Student: The target is an MmcQ/YjbR family DNA-binding protein from Xanthomonadaceae, possibly one domain of it, and the binder is a nanobody.

Target sequence: MPARPKVDEKTLRGWMEGWPGVGTDVKWGNDLCFLVAGKMFCVHCLDGAGKGSLSFKVEDARFLELTDRPGFVPAPYLARAHWVKLDDPSALARAELQALLRRAYELILARLPKKTQRELAG

Starting nanobody: QVQLQESGGGLVQAGGSLRLSCAASAARFEFYIVGWYRQAPGKERAAAAAAGGDGNTWAADSVKGRFTISRDNAKNTVYLQMNSLKPEDTAVYYCAAYDVRELGRDYWGQGTQVTVSS

Backbone model:
Amino acid sequence: MPARPKVDEKTLRGWMEGWPGVGTDVKWGNDLCFLVAGKMFCVHCLDGAGKGSLSFKVEDARFLELTDRPGFVPAPYLARAHWVKLDDPSALARAELQALLRRAYELILARLPKKTQRELAG
Amino acid sequence: QVQLQESGGGLVQAGGSLRLSCAASAARFEFYIVGWYRQAPGKERAAAAAAGGDGNTWAADSVKGRFTISRDNAKNTVYLQMNSLKPEDTAVYYCAAYDVRELGRDYWGQGTQVTVSS
Repeated sequence: MPARPKVDEKTLRGWMEGWPGVGTDVKWGNDLCFLVAGKMFCVHCLDGAGKGSLSFKVEDARFLELTDRPGFVPAPYLARAHWVKLDDPSALARAELQALLRRAYELILARLPKKTQRELAG
Repeated sequence: QVQLQESGGGLVQAGGSLRLSCAASAARFEFYIVGWYRQAPGKERAAAAAAGGDGNTWAADSVKGRFTISRDNAKNTVYLQMNSLKPEDTAVYYCAAYDVRELGRDYWGQGTQVTVSS
């Protein structure tokens, strides 16, 4: 069986670091956080029991739908804010994963102050 | 605005125990991840343990099995039970809270000194 391409740190940075206002920070020892203007939208576990997993913000309306799918669970610590955790990102088609991550970014971007949103747009 | 007040620090002999408390002034405490950080002399501040409002807890490998974090949401308080203390546990211990709805805003206490003598 051919191995699926990994969705690793390099891949995630390649997808998202070019998005306006995106930065990264490692928190809590092993969590690579992607932020827009200092607000987290995606967390990648670099080591330990959850190594390789992704947690990210989803629309409130989609939370139950997504957490009912195999491979998705409510994100530990963050479920009350409607974050999901995807245990193995390589199990998802890349286009679908990228759309979910783009949407997470957009959800957090839309909550920033209007001035900040304008600065990032132009 | 969230304010955090630590208590319970002090001087203790190696092998002893201390219990730290962190009282929070937060309206919706269940939305906060609350943790303990420590900074030993000459070292960077490091996370020691954390507790989410959903019951999840975490402890760093260096303290796992010796430190237990717990929380009482009705009292807006998080506790750190520190057992089998070692001189290397000597540090200023800070309580910190993170609002999962705010996604990047941290609140910090003033810190409480823990000194473990050999």

What does the site look like?

Tutor: It includes the target's loop from A75 to A81, another loop bearing W28, strand residues K27, K39, M40 and W83, and R111 on a helix. Numbering is sequential along each chain, with no antibody scheme. All structures and outcomes here are computed, not measured.

Student: Each trial changes the nanobody, starting from the best design so far. Which way does L103R move binding?

Tutor: Downward: predicted binding deteriorates. L103 in CDR3 lies against the target's W83 and forms a backbone hydrogen bond with its M40. Arginine gives no reliable pose, perhaps because a charge suits those greasy neighbours poorly.

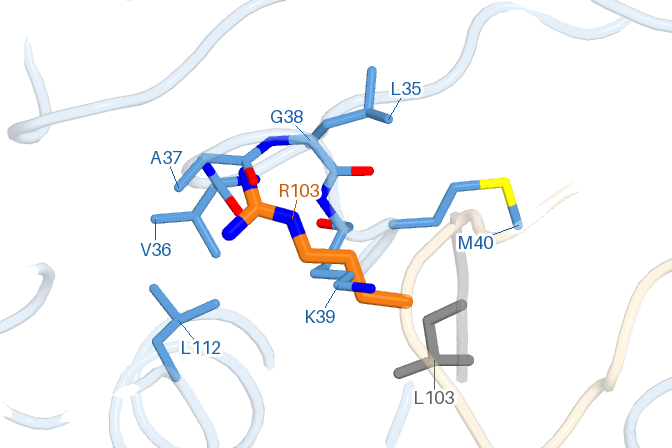
L103R near the target's K39 and M40, with the old side chain gray, the new one orange and target residues blue. Dashes in these pictures mark polar contacts in a single prediction; the discussion ignores those that don't recur across predictions.

Student: Is G52L with Y98L expected to keep, gain or lose binding?

Tutor: It is likely to lose binding. G52 in CDR2 only grazes the target's Y77, while Y98 in CDR3 rests on its M40. The variant has no convincing placement. Added bulk or the lost ring could be responsible.

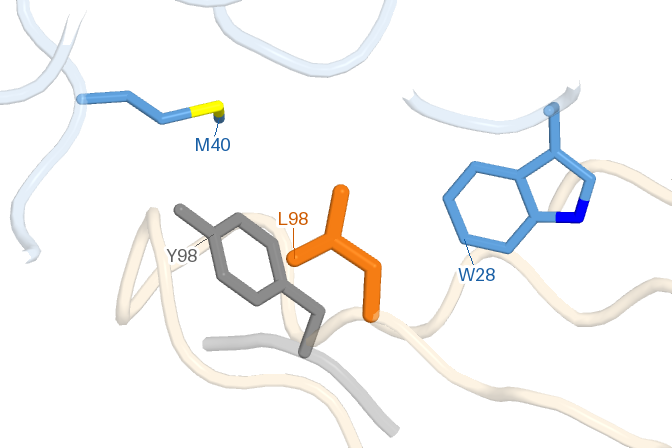
Y98L with the target's W28 and M40.

Student: Does G53I improve binding, or is it a liability?

Tutor: It's a large predicted liability. The backbone of G53 in CDR2 hydrogen-bonds to the target's R80, and with isoleucine no dependable pose emerges. There may be no room for a side chain.

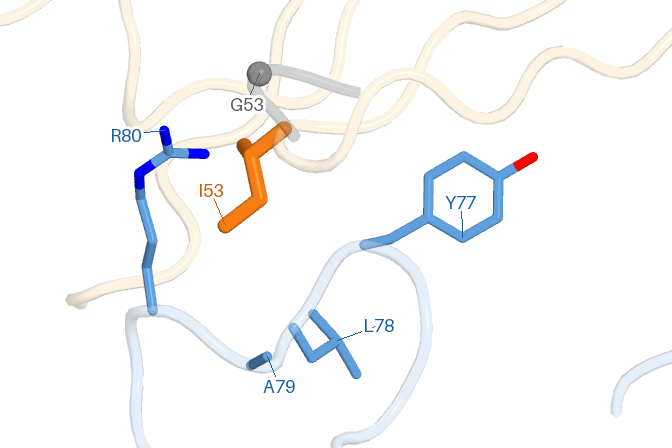
G53I beside the target's Y77 to R80.

Student: Will F31E with L103I let the binder engage more strongly?

Tutor: No, less strongly, by prediction, and the pose is uncertain. F31 in CDR1 loses the ring that lay against the target's R80, while L103 changes shape beside the target's W83. Either swap could account for it.

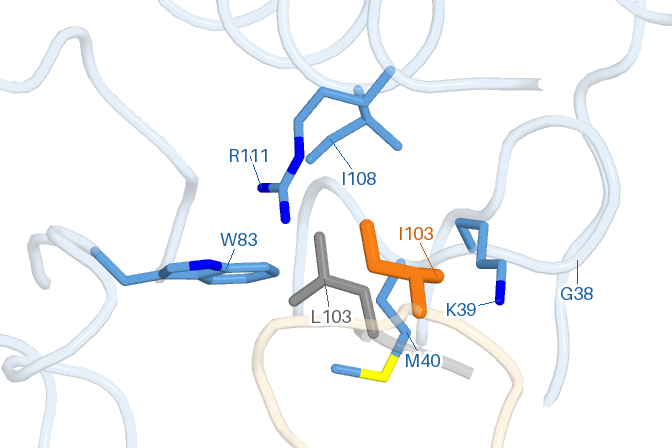
L103I with the target's K39, M40 and W83.

Student: Tell me plainly whether I33V with D54F helps or harms.

Tutor: It harms predicted binding. I33 in CDR1 touches the target's W28 and Y77, and D54 in CDR2 hydrogen-bonds to that tyrosine's backbone. Valine is shorter and phenylalanine cannot make that side-chain bond, but with no trustworthy pose the cause stays open.

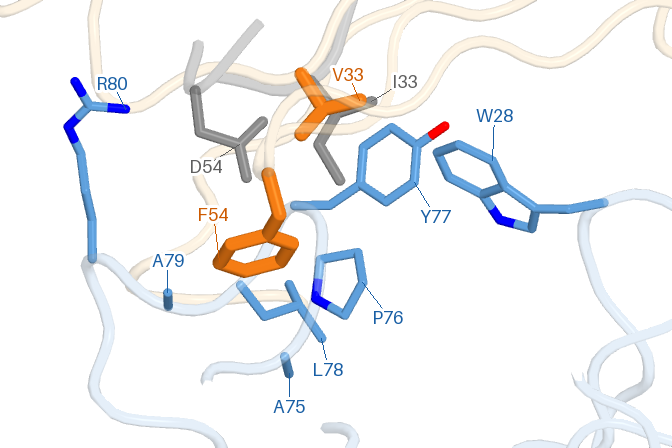
I33V and D54F with the target's W28 and Y77.

Student: Does the binder bind better with I33R?

Tutor: No, about the same in the prediction, so I33 stays. Arginine keeps contact with the target's W28 but leaves its Y77, and the pose shifts. The binder's E30 and F31 come off the target's R80, while F31 finds Y77 and framework residue Y37 finds W28. The gains may offset the losses.

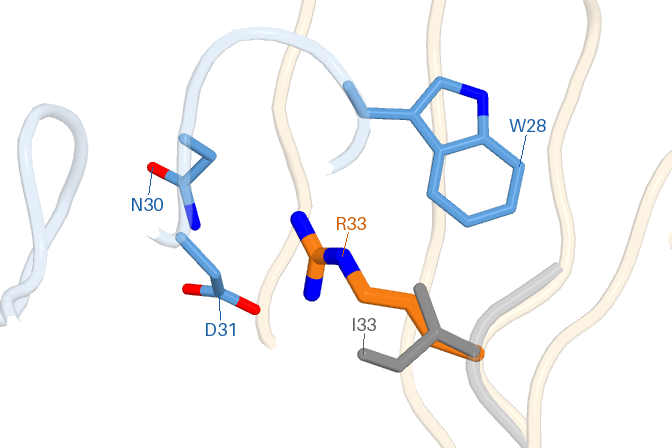
I33R with the target's W28, N30 and D31.

Student: In which direction does V100I take binding?

Tutor: Upward: predicted binding improves, making this the best design so far. In CDR3, isoleucine touches the target's L78 and A81 as valine does, and its extra carbon may fill that nonpolar patch better. The binder's D106 also gains a salt bridge to the target's K27.

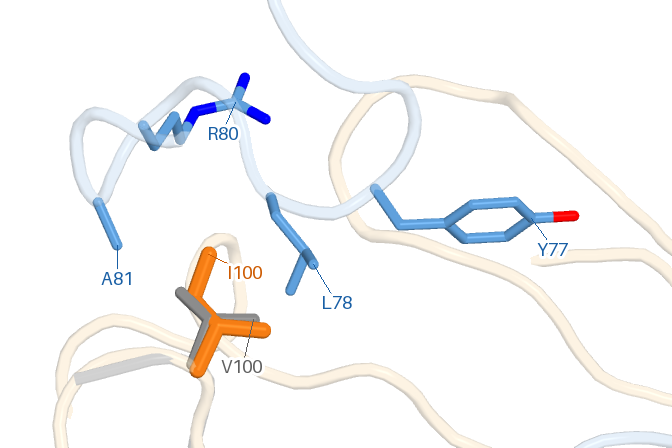
V100I with the target's L78, R80 and A81.

Student: Should N56S keep, gain or lose binding?

Tutor: It is likely to lose a great deal. N56 in CDR2 leans on the target's Y77, and serine leaves no reliable pose. It may be too short to cover the ring.

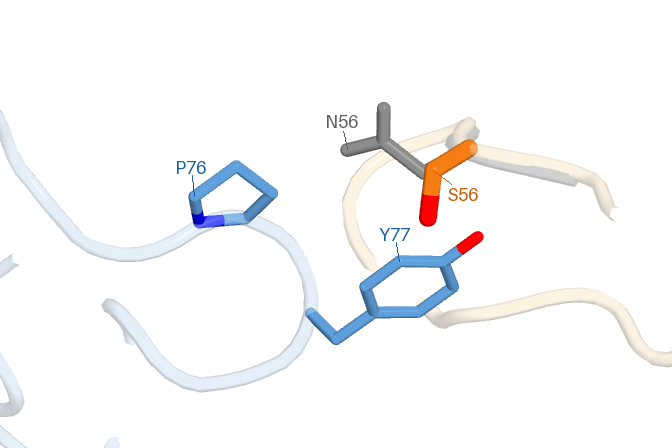
N56S with the target's P76 and Y77.

Student: Is E30W with D54L an improvement or a liability?

Tutor: A large predicted liability, with no credible pose. E30 in CDR1 sits against the target's R80, and D54 bonds to the backbone of its Y77. Both acids become hydrophobic, so their effects cannot be separated.

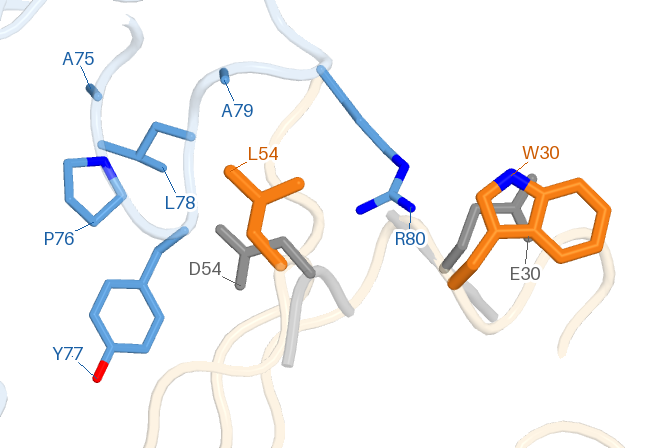
E30W and D54L with the target's Y77 and R80.

Student: Will G53R make the binder engage more strongly?

Tutor: No, far less strongly, by prediction. The variant cannot be placed with confidence. Two very different replacements now fare badly, suggesting that the approach to the target's R80 needs glycine's small size or backbone freedom.

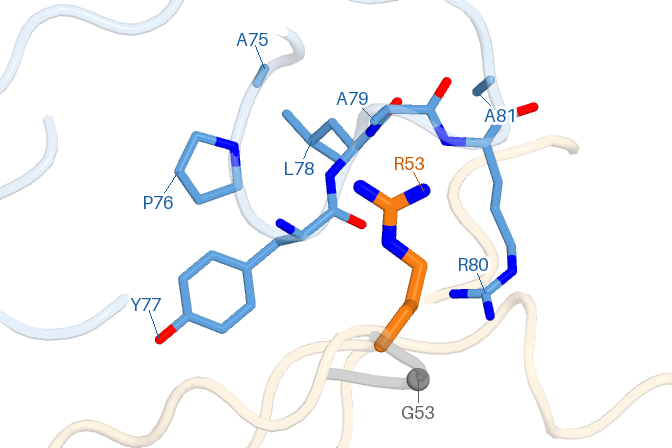
G53R beside the target's A75 to A81.

Student: Does W58G help or harm?

Tutor: It helps predicted binding and is carried forward. W58 in CDR2 lies on the target's W28 and G29, whereas glycine just brushes its Y77. The binder's I33 and Y98 lose contact with W28, and Y98 with the target's M40, but I100 gains the target's R80 and L103 its L78. Removing the bulky ring may let the nanobody settle toward that loop.

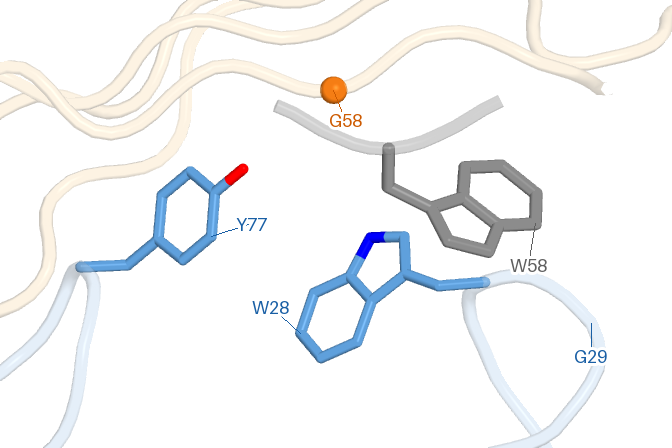
W58G with the target's W28, G29 and Y77.

Student: Is binding better with I100V?

Tutor: No, it is predicted to be worse, so isoleucine stays. Valine keeps the target's L78 and A81 but no longer reaches its R80, and the binder's Y37 gains contact with the target's W28 without making up the difference. Isoleucine is favored with either tryptophan or glycine at 58, plausibly for its fuller fit.

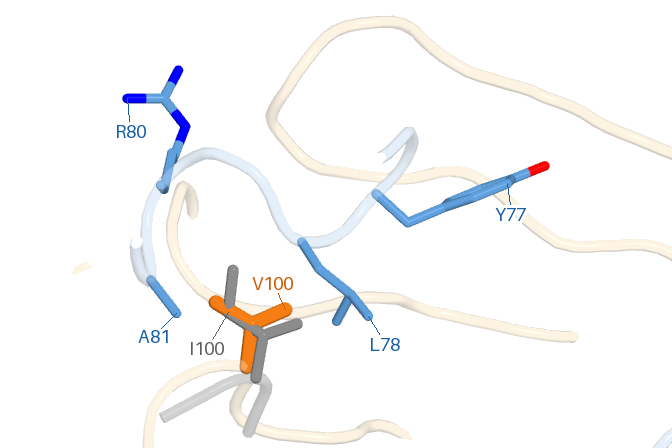
I100V with the target's L78, R80 and A81.

Student: Which way does binding go with D54I?

Tutor: Sharply downward in the prediction, with no dependable pose. D54 both touches the target's Y77 and hydrogen-bonds to its backbone. This swap comes alone, and suggests that hydrophobic bulk cannot replace that polar link, consistent with the paired phenylalanine and leucine trials.

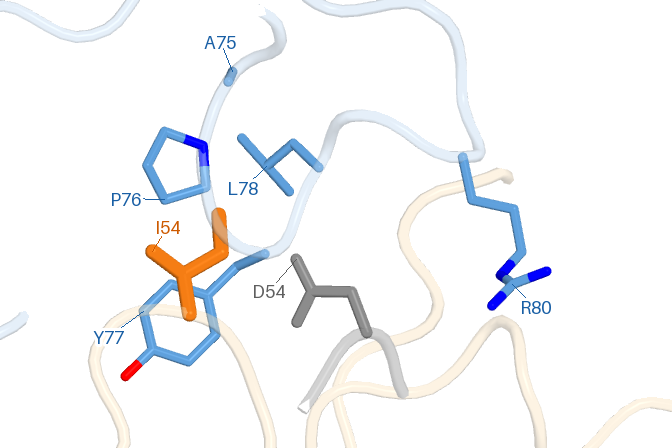
D54I with the target's P76, Y77 and R80.

Student: Do you expect R105E to keep, gain or lose binding?

Tutor: It is likely to gain, and becomes the best design so far. R105 in CDR3 puts a positive charge near the target's K39. Glutamate has no lasting target contact, so relief of repulsion is the likely benefit. The binder's Y37 also bonds to the target's W28 and Y98 meets K27 and W28, while I100 leaves the target's R80 and L103 its L78.

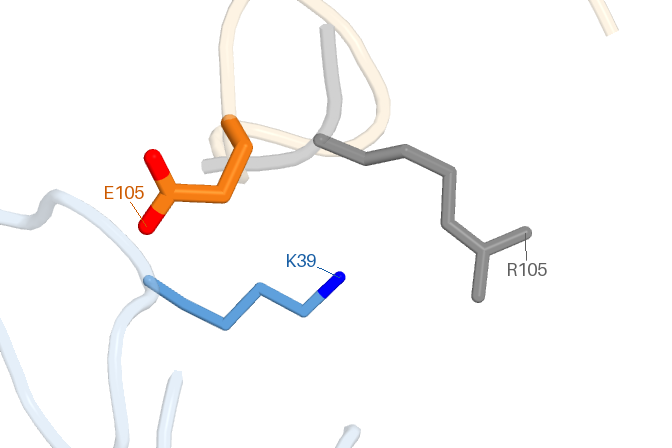
R105E with the target's K39.

Student: Does G58S with I100R improve binding, or is it a liability?

Tutor: It's a large predicted liability, without a convincing pose. By now the backbone of G58 bonds to the target's Y77, and I100 rests on its L78 and A81. Serine might disturb the bond, or arginine might suit the nonpolar patch poorly.

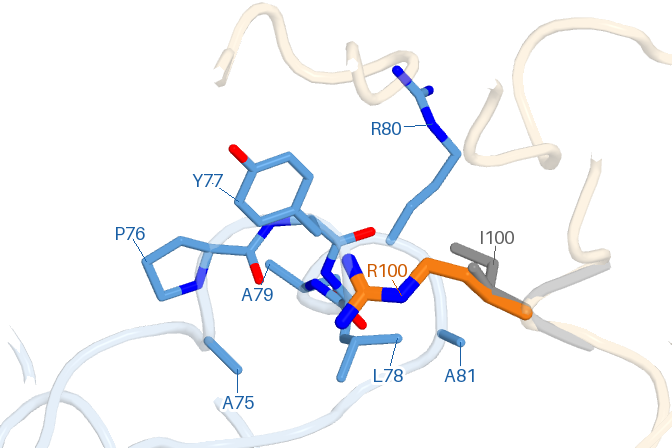
I100R with the target's L78, R80 and A81.

Student: Will F31Y with D106F let the binder engage more strongly?

Tutor: Yes, more strongly, by prediction, and both swaps are kept. Y31 lies on the target's R80 as phenylalanine did. In CDR3, F106 trades the salt bridge with the target's K27 for packing against K27 and W28, and the hydrogen bond from the binder's Y37 moves to W28's backbone. A ring can suit both lysine's carbon chain and tryptophan, but neither swap is tested alone.

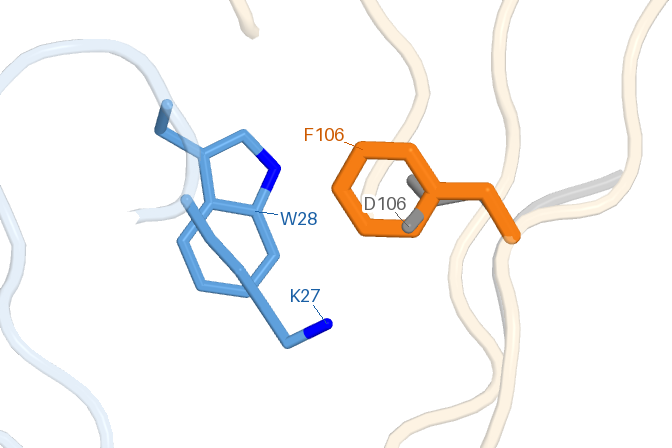
D106F with the target's K27 and W28.

Student: Plainly, does I33V with D54P help or harm?

Tutor: It greatly harms predicted binding. V33 keeps the target's Y77 but loses its W28. The pose shifts, and P54 meets the target's W28, V43, S55 and L78 instead of bonding to Y77. The binder's N56 loses the target's P76 and Y77, and G58 loses its hydrogen bond. CDR2's hold seems to unravel, though the two swaps cannot be separated.

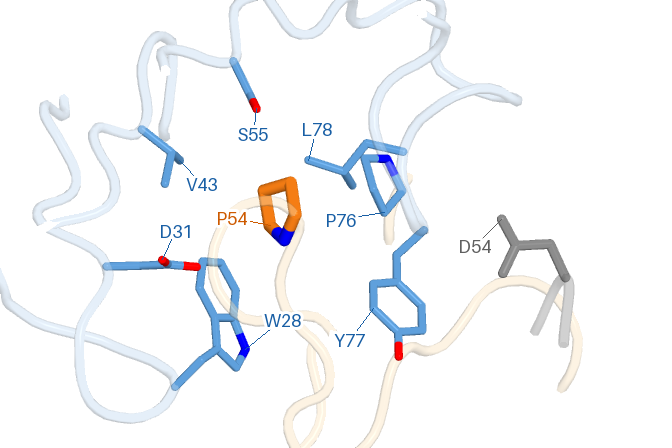
D54P with the target's W28, V43, S55 and L78.

Student: Which design is best overall?

Tutor: The one carrying F31Y, W58G, V100I, R105E and D106F. Its modelled interface is confident, and it is predicted to bind far better than the start.

Final nanobody: QVQLQESGGGLVQAGGSLRLSCAASAARFEYYIVGWYRQAPGKERAAAAAAGGDGNTGAADSVKGRFTISRDNAKNTVYLQMNSLKPEDTAVYYCAAYDIRELGEFYWGQGTQVTVSS

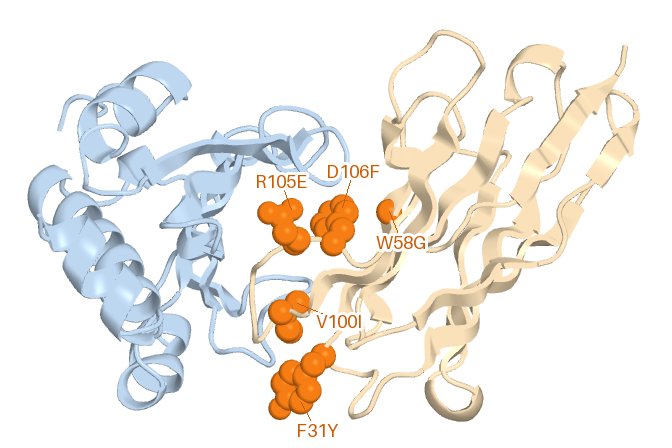
The final complex, with the target pale blue, the binder pale orange and side chains that differ from the start as orange spheres.

Student: So what does this target want from a binder?

Tutor: The predictions favor a close fit around the target's loop from P76 to A81. On the binder, that means glycine at 53, aspartate at 54 bonding to the target's Y77 backbone, asparagine at 56 against that residue, and glycine rather than tryptophan at 58. Isoleucine at 100 covers the target's L78 and A81, while E30 and an aromatic residue at 31 meet its R80.

The binder's Y98 and F106 supply rings for the target's K27 and W28, with I33 and Y37 also meeting W28. The backbone of binder residues 101 to 103 bonds to the target's R111, K39 and M40, and leucine at 103 rests on its W83.

The predictions argue against bulk at 53, a hydrophobic replacement at 54, shortening 56 or 100, and arginine at 103 or at 105, near the target's K39.